# Annotated walk-through: a nanobody against the UPF0342 protein HF992_08010

The target is the UPF0342 protein HF992_08010 from *Streptococcus*, possibly one domain of it.

Target sequence: MSENIYDLANHLERAIRKLPEYEAVASAKKEIEQNPEAATLFKEYTDFQAELQGLMQTGQLPSQDLQDRMKELSQRLEANAIVSNYLVKQQQLSVYLSDIERIVFKPLQDLI

Starting nanobody and first reference, numbered sequentially along the chain: QVKLEESGGGLVQAGGSLRLSCAASGSIFSFNWMGWFRQAPGKEREFVADIKIGGGSTYYADSVKGRFTIYRDNYKNTVYLQMNSLKPEDTAVYYCNALPLFPLELYWGQGTQVTVSS

Co-folded model of the target and the binder:
């Protein structure tokens, strides 16, 4: 009663933005945006993920051609230091945020 | 290596319910999405549902909308499929699949059998 739950949520949102892990992702994303080769590769990555998910949602399994494209793209992602750094930092932030999510939803999980 | 392990399958009467689980294990990772396919005897594997990591958006095949619910617990790297109002035509081996954010590689579980008797 003495605390406004939405004020606490907004404080959490601001605290997340100050995490070293959050700042690392933000910095890595800016580096991609400043490098045309990295930006092009990153767009290929996001476009391919959307293509793959859309295909799977129609019930189709990836063709051999699509699997070959996925392997080729995966190799280029690993070889590009700017894009791969972003992906690693994003993974690290995602793990951290999953821990916060678990804490936030614990009260609901206790009632299920 | 990432491994996906399904559990929760079994035999249930029509109209009943089951909850499937898919647990991911391996190195520290995050997923773009996790989901479920199923394969009935003599049929091709078909999409059931998926859930996108971050934001939690879900998508369902028309045949299961309103009866099945997919949800996740990121702490356990686990996705669940709550199956209600089960029908004999839901009988199949159910496979978990996942796409990590990195590396770009599609993973599949070994499957769990769901049998719905009339």
């Amino acid at each position: 009663m003495s605390e406004n739950i939405y004020d606490l949520a907004n404080h959490l949102e601001r605290a997340i933005r100050k995490l070293p892990e959050y700042e690392a992702v933000a910095s890595a994303k800016k580096e991609i945006e400043q490098n045309p080769e990295a930006a092009t590769l990153f767009k290929e990555y996001t476009d391919f993920q959307a293509e793959l998910q859309g295909l799977m949602q129609t019930g189709q399994l990836p063709s051999q051609d699509l699997q070959d494209r996925m392997k080729e793209l995966s190799q280029r992602l690993e070889a590009n230091a700017i894009v791969s750094n972003y992906l690693v930092k994003q993974q690290q932030l995602s793990v951290y945020l999953s821990d916060i999510e678990r804490i936030v939803f614990k009260p609901l999980q206790d009632l299920i | 290596q990432v491994k996906l392990e399904e559990s929760g399958g079994g035999l249930v009467q029509a109209g009943g319910s089951l909850r499937l689980s898919c647990a991911a294990s391996g190195s520290i990772f995050s997923f773009n999405w996790m989901g479920w396919f199923r394969q009935a005897p003599g049929k091709e594997r078909e999409f059931v549902a998926d859930i996108k990591i971050g934001g939690g958006s879900t998508y369902y095949a028309d045949s299961v909308k309103g009866r099945f619910t997919i949800y996740r617990d990121n702490y356990k790297n686990t996705v669940y499929l709550q199956m209600n109002s089960l029908k004999p035509e839901d009988t199949a081996v159910y496979y978990c699949n996942a796409l990590p954010l990195f590396p770009l590689e599609l993973y599949w579980g070994q499957g769990t059998q769901v049998t719905v008797s009339s």

Every structure and every binding outcome described here was computed by a model, and none should be taken as a laboratory result.

## 1. D50T and Y59R

This double mutant altered two CDR2 residues. In the reference, D50 hydrogen-bonded to the target's Q53 and Q57 and also rested against Q57, which Y59 touched as well.

The mutant came out behind in the prediction, so the reference stayed as it was. T50 kept only a faint contact with the target's M56, while R59 still lay on Q57. Elsewhere, W33 lost its contact with L52. A likely reason is that threonine, short and uncharged, could not replace the aspartate's hydrogen bonds to two glutamines, though Y59R may have contributed.

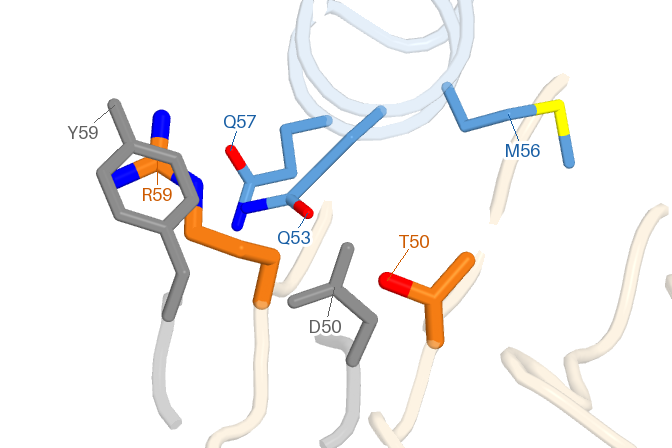
Close-up of D50T and Y59R beside the target's Q53, M56 and Q57, with the old side chains in gray, the new ones in orange and the target's residues in blue. In every panel, a dashed line is a polar contact in that particular model; the text goes by what most predictions agree on, which may be fewer bonds.

## 2. L104Y

Position 104 is in CDR3. The reference's L104 sat among the target's F48, M70, L73, S74 and L77, a mostly hydrophobic group.

With tyrosine there, the nanobody was a poorer predicted binder, and L104 was kept. Y104 still met F48, M70, L73 and L77, added Y45 and Q49, and its side chain hydrogen-bonded to the backbone of Q49. More contacts did not mean a better prediction. Perhaps the larger, more polar side chain suited these greasy surroundings less well than leucine did. The binder's L99 also lost its contact with L52.

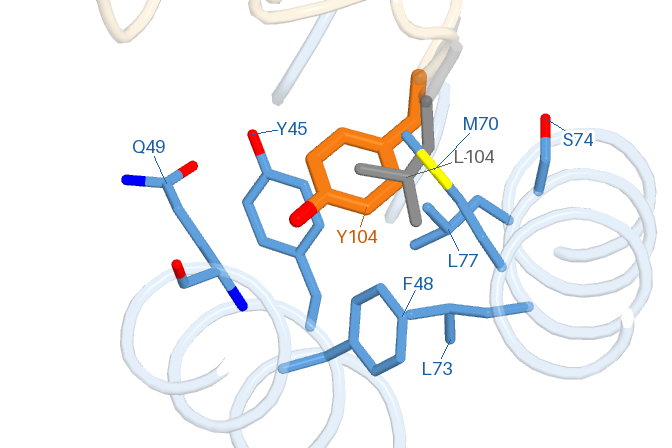
L104Y among the target's Y45, F48, Q49, M70, L73, S74 and L77.

## 3. W33F

W33, in CDR1, lay against the target's L52, Q53 and M56. This mutation exchanged one aromatic side chain for a smaller one.

The mutant came out ahead in the prediction, and F33 was carried into the new reference. It touched the same three target residues as tryptophan had, while the neighboring S30 lost its contact with Q91. The contacts therefore do not explain the gain. They show only that the smaller ring was enough to keep this patch covered.

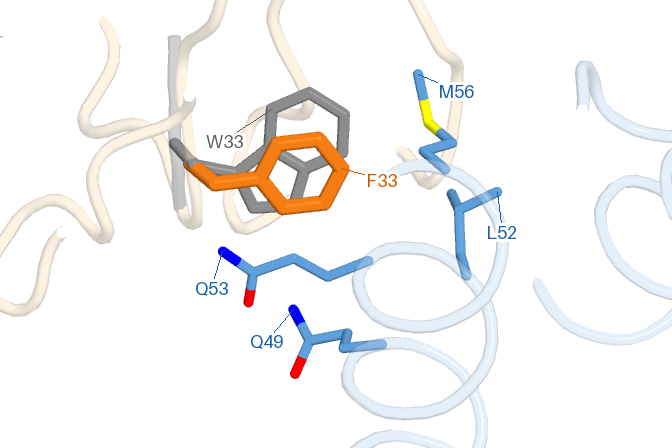
W33F beside the target's Q49, L52, Q53 and M56.

## 4. P103R

P103, near the tip of CDR3, only grazed the target's S74 in the reference. Arginine brought a long, positively charged side chain to that spot.

The prediction put this mutant far behind, and P103 was retained. R103 did form a salt bridge with the target's E78. Meanwhile, the binder's F33 lost its contact with L52, and F102 lost its contact with E78. The new charge pair may have come at the expense of hydrophobic packing nearby, but those small losses do not fully account for so large a drop.

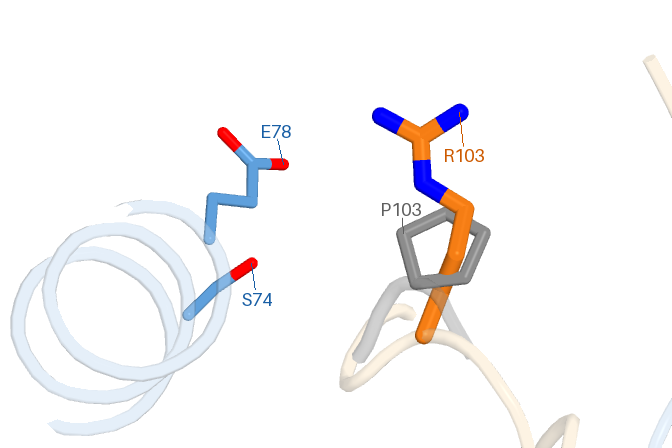
P103R beside the target's S74 and E78.

## 5. L104I and L106Y

Both mutations fell in CDR3. L104 was surrounded by the target's Y45, F48, M70, L73, S74 and L77, and L106 rested on M56 and P62.

This was a much poorer predicted binder, and both leucines stayed in the reference. I104 kept nearly all the old contacts, losing only the one with S74's side chain, and its backbone hydrogen-bonded to S74. Y106 reached L52 and M70 as well as M56 and P62, and its side chain hydrogen-bonded to the backbone of L52. Tyrosine's polar hydroxyl may have fitted poorly in a largely hydrophobic patch, but the two mutations cannot be separated here.

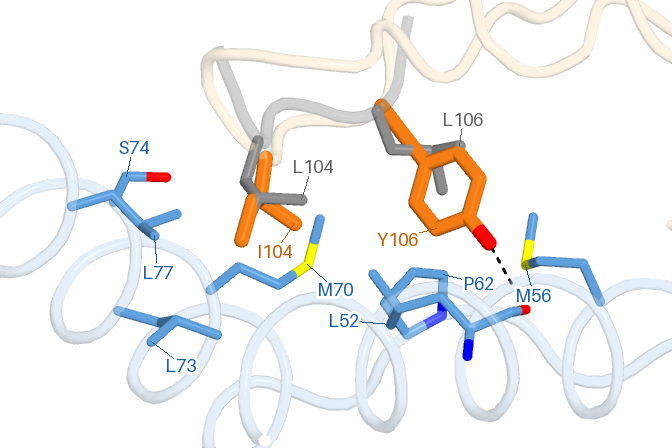
L104I and L106Y beside the target's L52, M56, P62, M70, L73, S74 and L77.

## 6. K52M and Y59H

Here CDR2 changed at two places. The reference's K52 hydrogen-bonded to the target's Q53, and Y59 packed against Q57.

The double mutant came out behind in the prediction, leaving the reference untouched. M52 lay against Q53 without a hydrogen bond, whereas H59 kept the contact with Q57 and gained a hydrogen bond to it. D50 also lost its hydrogen bond to Q53. One plausible reading is that methionine, which lacks lysine's charged amine, was a weaker partner for a polar glutamine. The share owed to Y59H is unknown.

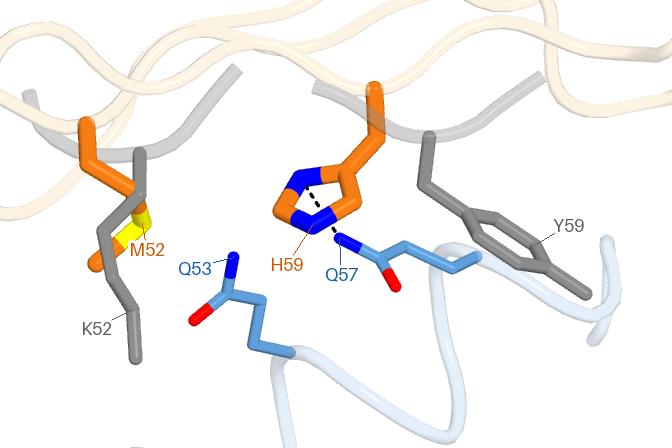
K52M and Y59H beside the target's Q53 and Q57.

## 7. F102K

F102, in CDR3, packed on the target's L77, E78 and L87. Lysine replaced this aromatic ring with a flexible, charged chain.

In the prediction the mutant was level with the reference, so F102 was kept. K102 touched only L87. Losing two contacts might have been expected to cost something, and the contacts do not show what made up for it. Lysine's long hydrocarbon stretch can still lie against a leucine, which may be part of the answer.

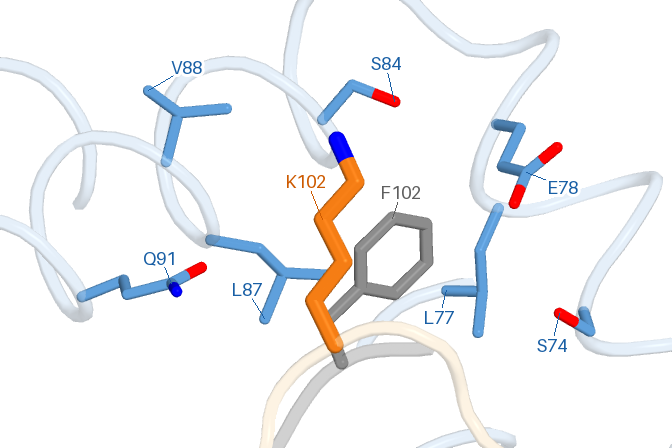
F102K beside the target's S74, L77, E78, S84, L87, V88 and Q91.

## 8. D50S and L104Y

This mutant paired a new CDR2 mutation with L104Y, now on the F33 background. D50 hydrogen-bonded to the target's Q53 and Q57 and packed on both. L104 sat among Y45, F48, M70, L73, S74 and L77.

It fell far behind in the prediction, and the reference did not change. S50 had no steady contact with the target at all. Y104 lost M70 but kept its other neighbors, and its backbone hydrogen-bonded to S74. New contacts by S30, N32 and R72 did not rescue the mutant. Serine is probably too short to do aspartate's work here, and L104Y had already been unfavorable alone.

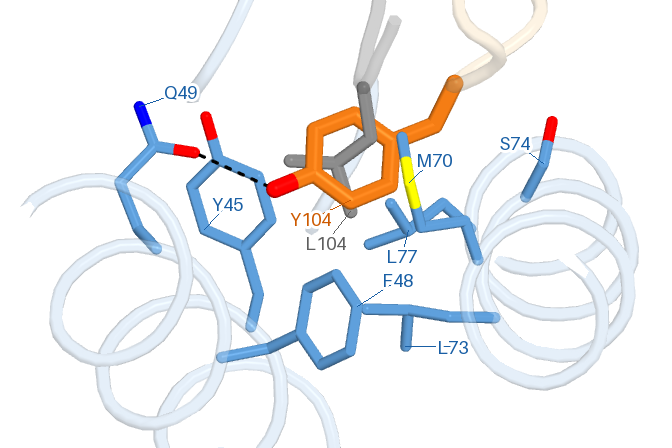
L104Y, one of this mutant's two mutations, among the target's Y45, F48, Q49, M70, L73, S74 and L77.

## 9. F29S

F29, in CDR1, made only slight contact with the target's Q91. Serine is much smaller and more polar.

The prediction showed no real difference, and F29 remained in the reference. S29 settled against the target's V95 and hydrogen-bonded to S98. S30 also regained its contact with Q91, and the backbone of F102 hydrogen-bonded to Q91. Why these additions brought no predicted gain is not clear from the contacts, but the large aromatic ring at position 29 was evidently dispensable in the model.

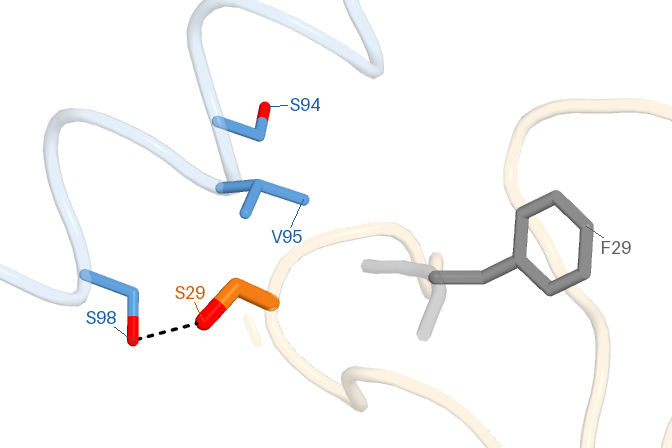
F29S near the target's S94, V95 and S98, with the old binder laid onto the new pose.

## 10. K52Q and L106W

K52 hydrogen-bonded to the target's Q53, and L106 packed on M56 and P62. The mutations put a neutral side chain at 52 and a much larger one at 106.

The result was a far poorer predicted binder, so K52 and L106 stayed. Q52 barely reached Q53. W106 kept M56 and P62 and added M70, but the binder's F37 lost M56, and F47 lost both M56 and Q57. Tryptophan's bulk may have disturbed the neighboring aromatic residues, although K52Q could also have contributed to the drop.

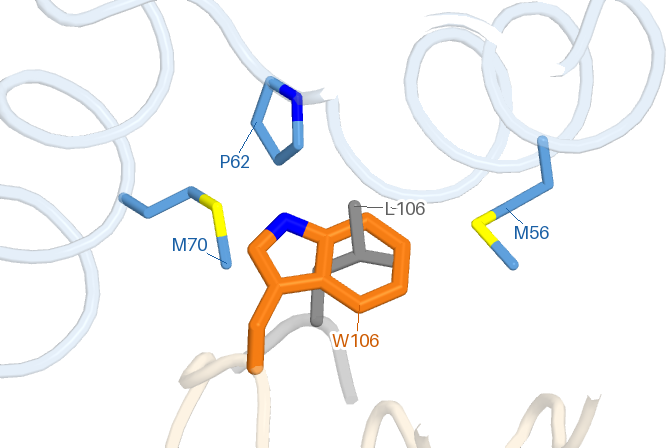
L106W, one of this mutant's two mutations, beside the target's M56, P62 and M70.

## 11. F29A and G54I

In the reference, F29 brushed the target's Q91, and G54, in CDR2, had no steady target contact. This mutant made the first residue smaller and the second larger.

It was a better predicted binder, and both A29 and I54 were carried forward. A29 packed on V95, and I54 came just within reach of S94. S30 now touched Q91, and F102 gained S84 and V88. A small nonpolar side chain plausibly suits the valine, but the two mutations were never tested apart, so the credit cannot be divided.

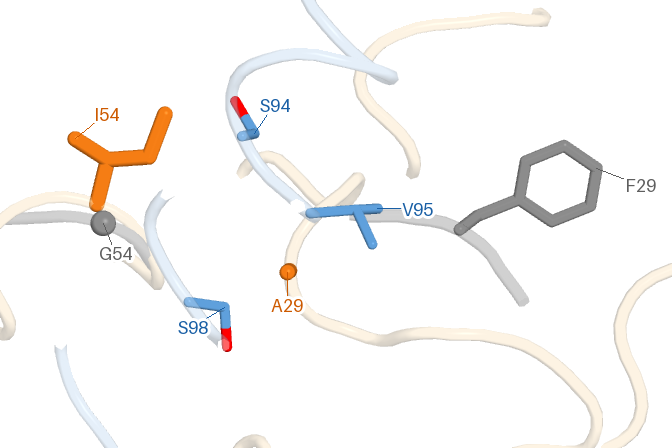
F29A and G54I near the target's S94, V95 and S98, with the old binder laid onto the new pose.

## 12. S27T and A29G

Both mutations were in CDR1. S27 lightly touched the target's V95, and the newly adopted A29 packed on the same valine.

The mutant came out behind in the prediction, and the reference held. T27 now packed on V95, while G29 lost that contact and made a backbone hydrogen bond to S94. F102 also lost its contact with L77. Glycine has no side chain with which to cover a valine, and that may have mattered more than threonine's gain, though the pair was tested only together.

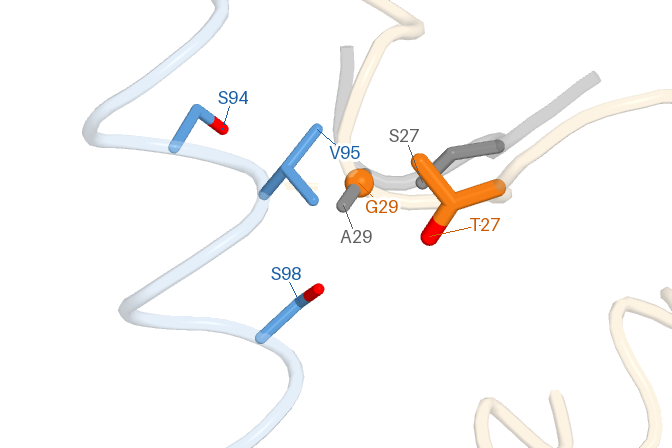
S27T and A29G beside the target's S94, V95 and S98.

## 13. P100S and L101R

These CDR3 neighbors had different roles. P100 just touched the target's Q49. L101 packed on Q91, and its backbone hydrogen-bonded to Y45.

The double mutant came out ahead in the prediction, and S100 and R101 entered the reference. S100 had no steady contact. R101 kept the backbone hydrogen bond to Y45, and its side chain hydrogen-bonded to Q90 and S94. Elsewhere, A29 gained S94, N32 hydrogen-bonded to Q49, and K52 to Q53. Arginine is a natural match for such polar partners and probably helped, but P100S was not tested separately.

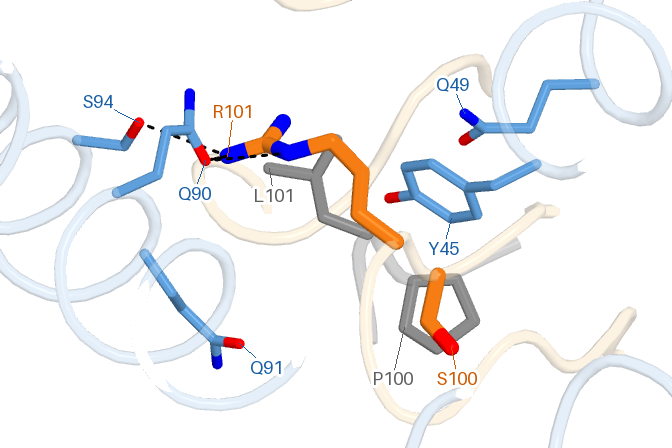
P100S and L101R beside the target's Y45, Q49, Q90, Q91 and S94.

## 14. S27A

S27 made slight contact with the target's V95. This mutation removed its hydroxyl group.

The mutant and the reference were predicted to bind about equally well, and S27 was kept. A27 made the same slight contact with V95. Since the serine's hydroxyl had no hydrogen-bonding partner on the target, its removal probably cost nothing.

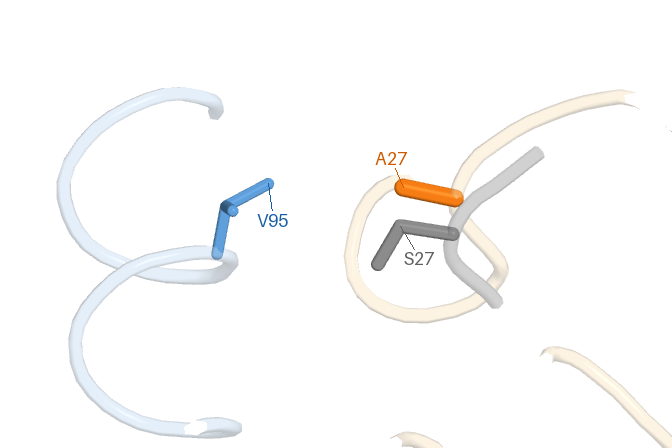
S27A beside the target's V95.

## 15. L99P and R101N

L99 packed on the target's Q49 and L52. R101 hydrogen-bonded through its side chain to Q90 and S94, and through its backbone to Y45.

Far behind in the prediction, this mutant left the reference unchanged. P99 kept L52 but lost Q49. N101 retained the backbone bond to Y45 and exchanged Q90 and S94 for a hydrogen bond to Q49. K52 also lost its hydrogen bond to Q53, and L104 its contact with Q49. Asparagine is shorter than arginine and uncharged, which may explain the lost partners, but L99P could be equally responsible.

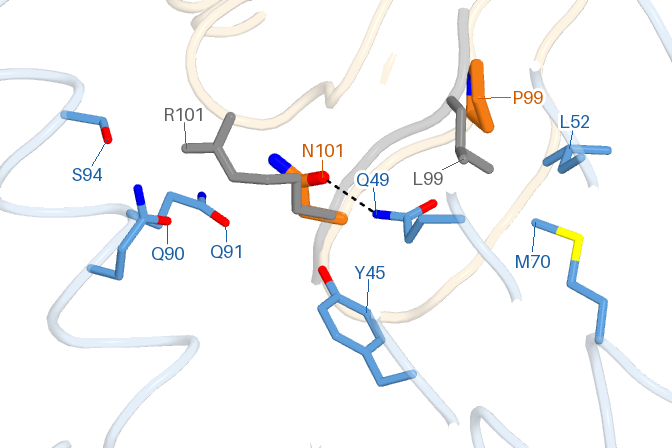
L99P and R101N beside the target's Y45, Q49, L52, M70, Q90, Q91 and S94.

## 16. D50S and R101Y

D50 hydrogen-bonded to the target's Q53 and Q57, and R101 to Q90 and S94, with a further backbone bond to Y45. Both polar side chains were replaced.

This was a much poorer predicted binder, and D50 and R101 were retained. S50 again had no steady contact, and Y101 kept only the backbone bond to Y45. K52 lost its hydrogen bond to Q53, and both L99 and L104 lost Q49. The likeliest reason is the loss of two hydrogen-bonding side chains at once, although their separate costs remain unknown.

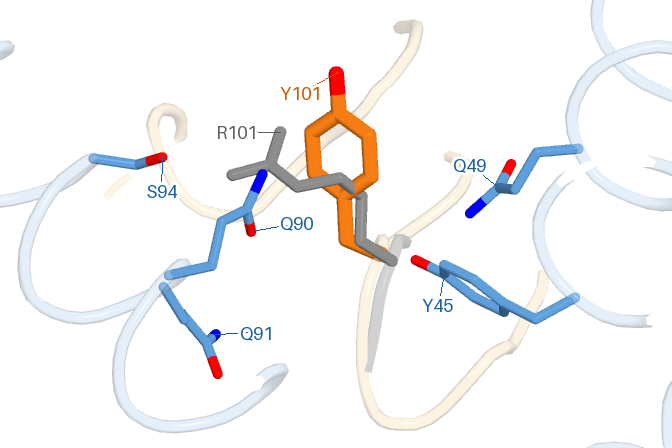
R101Y, one of this mutant's two mutations, beside the target's Y45, Q49, Q90, Q91 and S94.

## The best design and what this target wants

The best design was the mutant that introduced P100S and L101R. It also carried W33F, F29A and G54I, and was predicted to bind far better than the starting nanobody.

Final sequence: QVKLEESGGGLVQAGGSLRLSCAASGSIASFNFMGWFRQAPGKEREFVADIKIIGGSTYYADSVKGRFTIYRDNYKNTVYLQMNSLKPEDTAVYYCNALSRFPLELYWGQGTQVTVSS

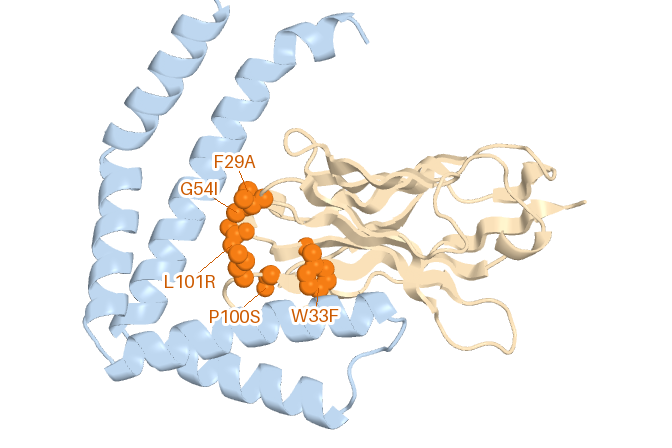
The whole final complex, with the target in pale blue, the binder in pale orange and the side chains that differ from the start as orange spheres.

The predictions favor a binder that fills the target's hydrophobic patches and meets the surrounding glutamines and serines with polar side chains. Leucine at 104 is the central hydrophobic anchor, among Y45, F48, M70, L73 and L77. Tyrosine there was unfavorable alone, while isoleucine was tried only alongside L106Y. Leucine at 106, facing M56, P62 and M70, also looks worth keeping, since both mutants with a larger aromatic there fell far behind, each with a second mutation. At 33, phenylalanine is favored over tryptophan.

On the polar side, D50 faces Q53 and Q57. Every mutant that replaced it with threonine or serine did worse, always in company with another mutation. K52, which hydrogen-bonds to Q53, has the same kind of support. Arginine at 101, facing Q90 and S94, arrived in a favorable pair, and both mutants that removed it fell far behind, again with partner mutations.

At 29, a small side chain seems sufficient: serine was neutral, alanine arrived in a favorable pair, and glycine in an unfavorable one. Positions 27 and 102 tolerated the single changes S27A and F102K.

What to avoid is clearest at 103, where arginine was strongly unfavorable despite its salt bridge with E78. A new contact, even a charged one, is not by itself a reason to expect better binding.